User: How does a nanobody grip a site that mixes exposed hydrophobic side chains, glycine-containing loops and scattered charges? The target is the LppX_LprAFG lipoprotein from a Chloroflexota bacterium.

Target: MGVRGFVPRVVAVALITACGSGGSASYEQTHSASQILADADLATISSRSYHVSIDETAESGPASAEVDVENGNVNGKIIESGIRTRIAHVNDQTFVYGSDLAQVLYLINPRLGDVVNSRAHDTWVLVPPEMWKTGFSTALDFRKMSSCLKRLSGVSKKGASTISGQEAVELDDPARSQFYIQIAAPHNYLRVVFRTSHGCATDATARSQMITWSQYGATFHITAPTGYADLKDLGAS

Starting nanobody: QVQLQESGGGLVQAGGSLRLSCAASGSTVRNSLVTWYRQAPGKQREWVATMLPRDGTNYASSVEGRFTLSRDNAKNTVYLQMNSLKPEDTAVYYCNLKRGYDSYWGQGTQVTVSS

Modelled complex:
Amino acid sequence: MGVRGFVPRVVAVALITACGSGGSASYEQTHSASQILADADLATISSRSYHVSIDETAESGPASAEVDVENGNVNGKIIESGIRTRIAHVNDQTFVYGSDLAQVLYLINPRLGDVVNSRAHDTWVLVPPEMWKTGFSTALDFRKMSSCLKRLSGVSKKGASTISGQEAVELDDPARSQFYIQIAAPHNYLRVVFRTSHGCATDATARSQMITWSQYGATFHITAPTGYADLKDLGAS
Amino acid sequence: QVQLQESGGGLVQAGGSLRLSCAASGSTVRNSLVTWYRQAPGKQREWVATMLPRDGTNYASSVEGRFTLSRDNAKNTVYLQMNSLKPEDTAVYYCNLKRGYDSYWGQGTQVTVSS
Repeated sequence: MGVRGFVPRVVAVALITACGSGGSASYEQTHSASQILADADLATISSRSYHVSIDETAESGPASAEVDVENGNVNGKIIESGIRTRIAHVNDQTFVYGSDLAQVLYLINPRLGDVVNSRAHDTWVLVPPEMWKTGFSTALDFRKMSSCLKRLSGVSKKGASTISGQEAVELDDPARSQFYIQIAAPHNYLRVVFRTSHGCATDATARSQMITWSQYGATFHITAPTGYADLKDLGAS
Repeated sequence: QVQLQESGGGLVQAGGSLRLSCAASGSTVRNSLVTWYRQAPGKQREWVATMLPRDGTNYASSVEGRFTLSRDNAKNTVYLQMNSLKPEDTAVYYCNLKRGYDSYWGQGTQVTVSS
């Protein structure tokens, strides 16, 4: 059972700041949209770590995620329909914090939810990988995002802007989605805003999805919880 | 089969109060995610508030502090107390019940707030 029965979208930033680039040799002025996308793809897929923030607006309500990603490991939280789920995915094992897991279980197996709530409320719970058949949204797995973004066509430059205090090139495509790439090397993706019906969006029902990458190269020290319950053992009671 | 019955809508003056009810059958609200949405004419449906299993609540920022969810397990009903109503709160209010990945909707109840 995954927490990803739907993936909401977020209201897009409506205004882009005026020109932030001046010189005759600015990155935006000397590179095509295709070159800028290629640079961003290479830089971002080569990064060993980053923080991902997702904000989505959808018919079913807002959703968000805040996760750290490091060498294939993930730690953070997802909020969907008001349910927070704290997760850790480390060395191919998936852990969900007990009180959060109980909330999810109440919707599908209330008896097991009550067991988890009483016996594992304040600890991590190891869950079977098949229970969490989340292909973490494309936003949380940049290799999947990269596959889609490489196929974009009709992308055009819209100027410079500032994202989280960093100068960025804004690109958009015919579907009016927006892509923000760091002007300073190594030219990582900073933000993508998908609109309804965009083929690279992780949830076709969301009205908008804003994905922000930050803290490239940071050391997050993502490790498996040392004190955890095993859901298999709790269910066997 | 899950069925939802909304009630409690009506016409009220700005600053007034209404209490909406969502009574469920065929599923227990205690084990469900029960959400209120609203849709004003010409607008998209928007999320208002969610009652979690076991009594957690979350509210849209536009209604937080004015609207309060509660649940009566014996009556299998979720309530939305709406205070300090504004003309902007005028909409059809819908109750949605989610159990696992199944989602069920009520018919809606009209709330009209006059200035």

Reply: Its CDR loops cover the target's helical patch around Tyr106 and Leu107, while its framework meets target Glu59 through Pro62 and Arg207. Numbering is sequential along each chain, not by an antibody scheme. All structures and outcomes here are computed predictions, with no binding measurements behind them.

User: With that nanobody as the reference, what does Asn31Val in CDR1 do?

Reply: It brings a large predicted loss. Asn31 rests against target Pro110, but the valine design has no reliable pose, so contacts cannot explain the result.

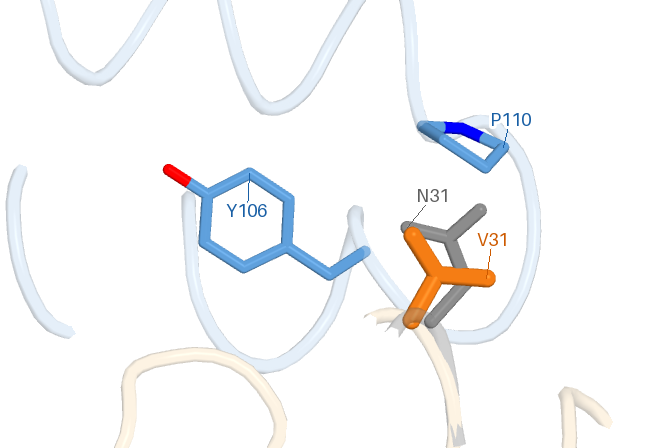
Asn31Val overlaid on the earlier pose near target Tyr106 and Pro110, with the old side chain gray, the new orange and target residues blue. The close-ups each come from a single predicted structure, whose polar contacts are dashed; the description keeps to bonds found in a majority of the models.

User: What about Asn58Thr in CDR2?

Reply: The modelled interaction gets stronger, and this becomes the reference. Asn58 hydrogen-bonds to the backbone of target Gly82, whereas threonine only grazes that residue. Losing a bond does not account for the gain.

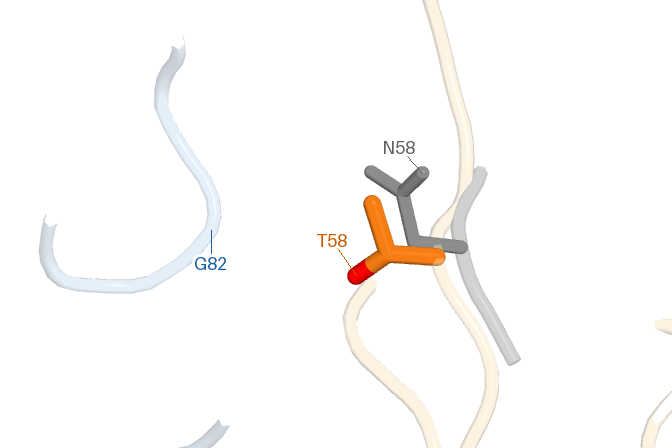
Asn58Thr beside target Gly82.

User: And Leu52His + Lys98Leu?

Reply: The pair underperforms in silico and is dropped. Leu52 lies against target Gly82, while histidine meets target Ile83. In CDR3, Lys98 skims target Ser81 and Leu107, and leucine skims only the latter. Binder Thr58 gains a hydrogen bond to the target's Ser81 backbone, yet that does not rescue the design. Neither mutation can be blamed alone.

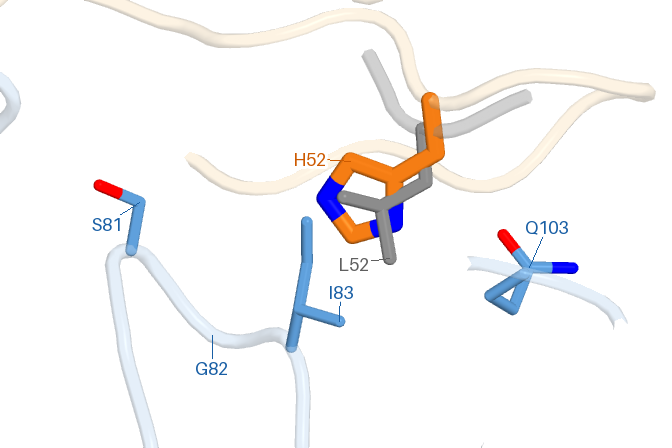
Leu52His with target Ser81, Gly82, Ile83 and Gln103.

User: How does Leu33Ile fare?

Reply: It is predicted to destabilize the complex, so leucine stays. This CDR1 residue contacts target Ser81, Ile83 and Leu107, and isoleucine keeps only the last two. It is similarly hydrophobic, but branching nearer the backbone may fit less well.

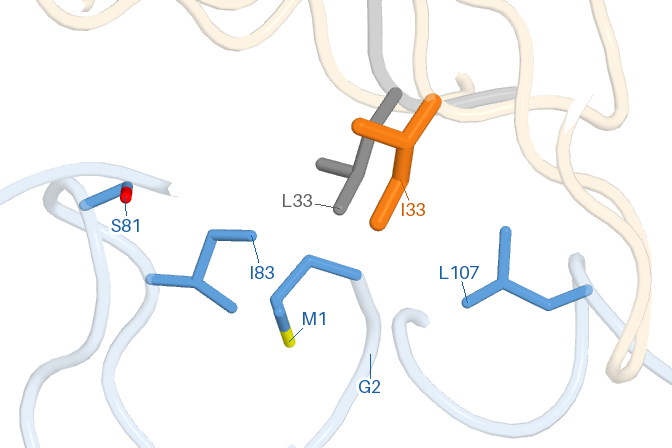
Leu33Ile with target Ser81, Ile83 and Leu107.

User: What happens with Arg54Gly in CDR2?

Reply: The modelled interaction gets much weaker. Arg54 lies along target Tyr106 and forms a salt bridge with target Asp114. Glycine has no side chain for either role, which may be why no dependable pose emerges.

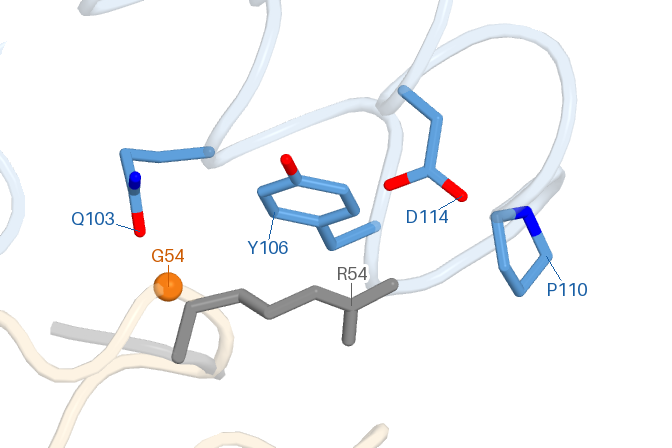
Arg54Gly with target Tyr106 and Asp114.

User: And Arg54His?

Reply: The predicted loss is large. Histidine still meets target Tyr106, but the salt bridge disappears, as does binder Asn31's contact with target Pro110. A shorter, mostly neutral side chain probably cannot replace arginine's reach and charge.

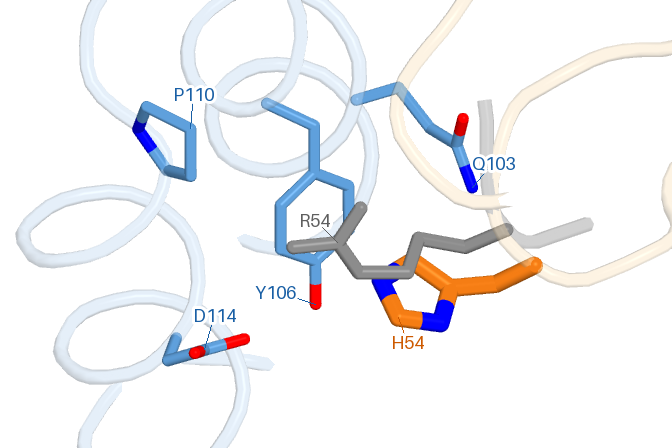
Arg54His with target Tyr106, Pro110 and Asp114.

User: What does Asn31His + Leu33Met give?

Reply: It underperforms badly in silico, leaving the reference unchanged. Histidine preserves the contact with target Pro110, but methionine loses target Ser81 and only brushes Ile83 and Leu107. Looser hydrophobic packing is a plausible cause, although the two mutations are not separated.

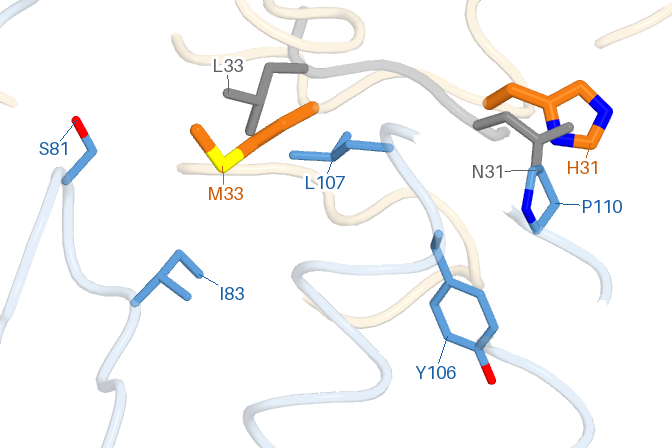
Asn31His + Leu33Met with target Ser81, Ile83, Leu107 and Pro110.

User: How about Ser32Phe in CDR1?

Reply: The modelled interaction gets weaker, so serine stays. Both side chains make only marginal contact with target Leu107, and neighboring binder Leu33 loses target Ile83. The ring may disturb the loop without adding useful packing.

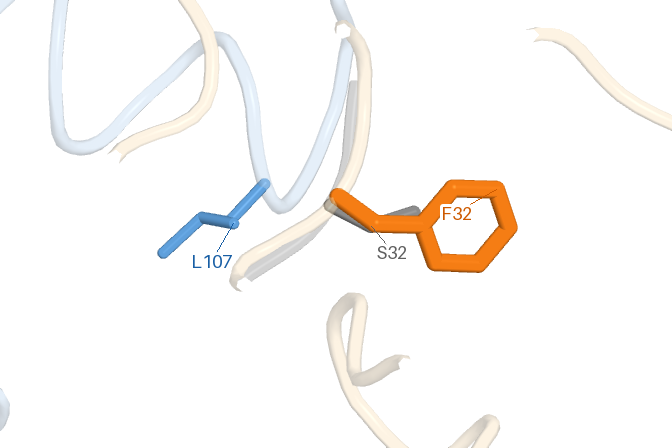
Ser32Phe beside target Leu107.

User: What does Thr50Met in CDR2 do?

Reply: It is predicted to stabilize the complex and joins Asn58Thr in the reference. Threonine scarcely reaches target Ser81, whereas methionine settles against it. The longer, flexible side chain may fill spare room there, outweighing the contacts lost between binder Leu33 and target Ile83, and binder Tyr37 and target Ser60.

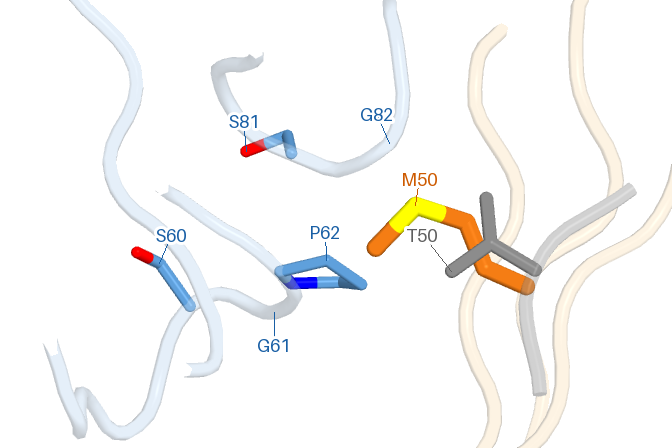
Thr50Met with target Ser60, Pro62 and Ser81.

User: And Arg54Gln?

Reply: A large predicted loss follows, and arginine stays. Glutamine contacts and hydrogen-bonds to target Tyr106 and Gln103, the latter through backbone. However, the salt bridge to target Asp114 goes, along with binder Pro53's hydrogen bond to Gln103. Neutral polar contacts apparently cannot substitute for the charge pair.

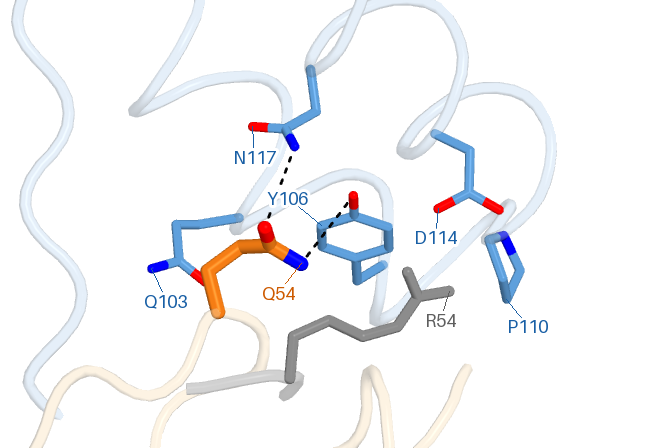
Arg54Gln with target Gln103, Tyr106 and Asp114.

User: What about Met50Thr + Tyr101Asp?

Reply: This design underperforms in silico and is set aside. Returning to threonine gives up the packing against target Ser81, although binder Leu33 and Tyr37 pick up contacts. Position 101 in CDR3 has no persistent target contact with either side chain. The loss fits methionine's earlier advantage, but aspartate could contribute.

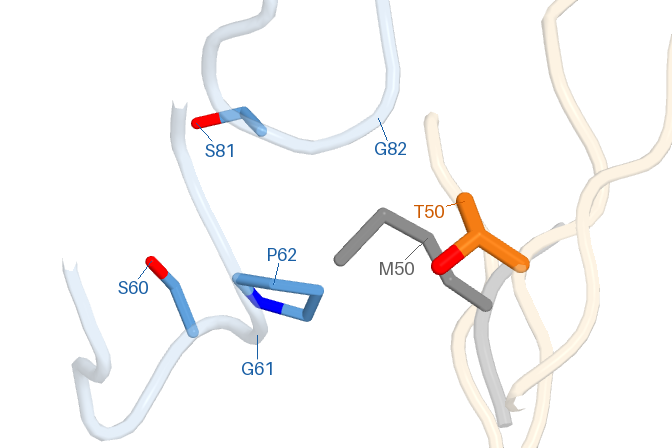
Met50Thr with target Ser60, Pro62 and Ser81.

User: How does Ser32Phe fare with Met50 present?

Reply: It is predicted to destabilize the complex greatly. Like serine, phenylalanine hardly reaches target Leu107, and now binder Asn31 loses target Pro110. New contacts from binder Met50 and Arg99 do not compensate. In both backgrounds a CDR1 neighbor loses a contact, suggesting the loop accommodates the ring poorly.

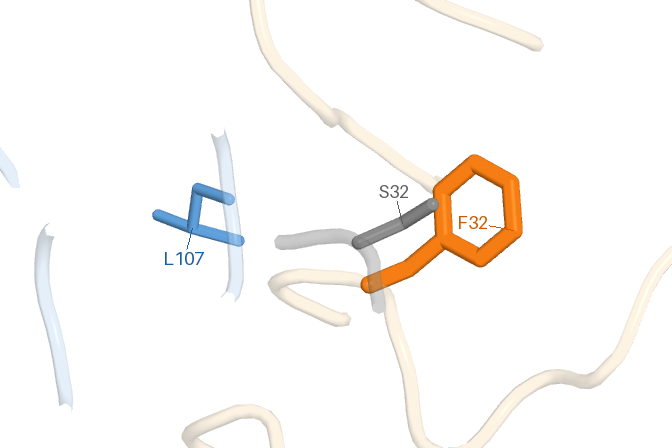
Ser32Phe near target Leu107.

User: And Leu52Ile + Pro53Met?

Reply: The modelled interaction gets far weaker, and neither is kept. In the reference, Leu52 lightly touches target Ser81 through Ile83 and Gln103. Pro53 sits against target Tyr106 and Leu107, with a backbone hydrogen bond to Gln103. The new design cannot be placed reliably. Losing proline's rigidity might reshape CDR2, but either mutation could be responsible.

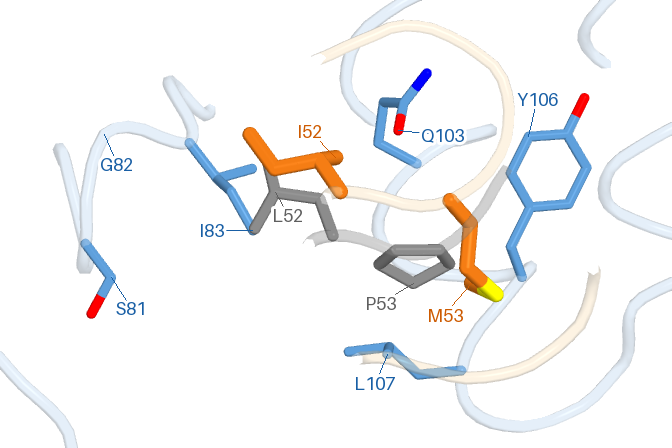
Leu52Ile + Pro53Met with target Gly82, Gln103, Tyr106 and Leu107.

User: What does Thr28Asp + Tyr101Gly do?

Reply: It outperforms the reference in silico and replaces it. Neither position, in CDR1 and CDR3 respectively, holds a lasting target contact before or after. Elsewhere, binder Met50, Leu52 and Pro53 gain packing against target Pro62, Gly82 and Ile83 respectively, while Pro53 loses target Tyr106. The benefit seems indirect and cannot be assigned to one mutation.

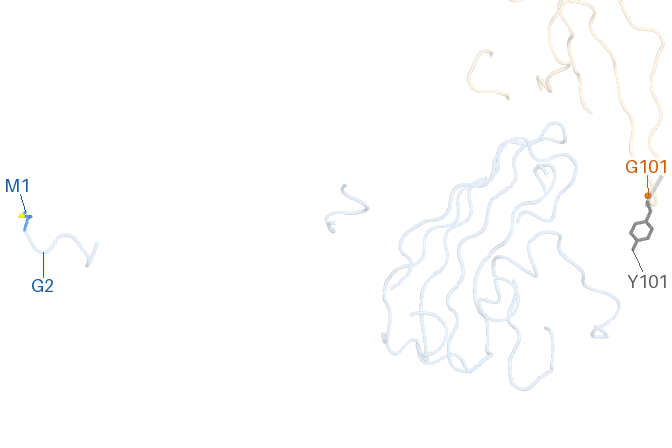
Tyr101Gly with target Met1 and Gly2.

User: Which design is best overall?

Reply: The one carrying Thr28Asp + Thr50Met + Asn58Thr + Tyr101Gly, a large predicted gain over the start with a confidently modelled interface.

Its sequence: QVQLQESGGGLVQAGGSLRLSCAASGSDVRNSLVTWYRQAPGKQREWVAMMLPRDGTTYASSVEGRFTLSRDNAKNTVYLQMNSLKPEDTAVYYCNLKRGGDSYWGQGTQVTVSS

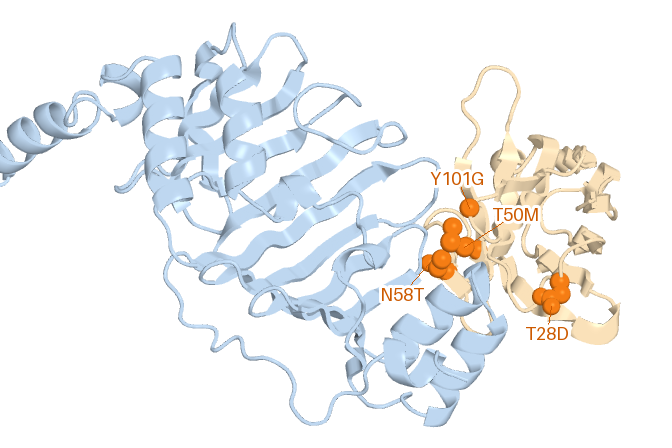
The final complex, with the target pale blue, the binder pale orange and mutated side chains as orange spheres.

User: So what does this target want from a binder?

Reply: The predictions most clearly favor a long, positive side chain at binder position 54, where arginine spans target Tyr106 and Asp114. They also favor methionine at 50 against target Ser81 and Pro62, threonine at 58, leucine at 33 and asparagine at 31 beside target Pro110. Binder Leu52 and Pro53 supply nonpolar packing, though neither is varied alone.

The untested framework adds support: binder Arg45 pairs with target Glu59, and binder Trp47 covers target Gly61 and Pro62. In CDR3, Gly100 makes a backbone hydrogen bond to target Leu107.

On the binder, the predictions disfavor removing the charge at 54, a bulky ring at 32, and the beta-branched replacements valine at 31 and isoleucine at 33. Added hydrogen bonds alone do not ensure a predicted gain.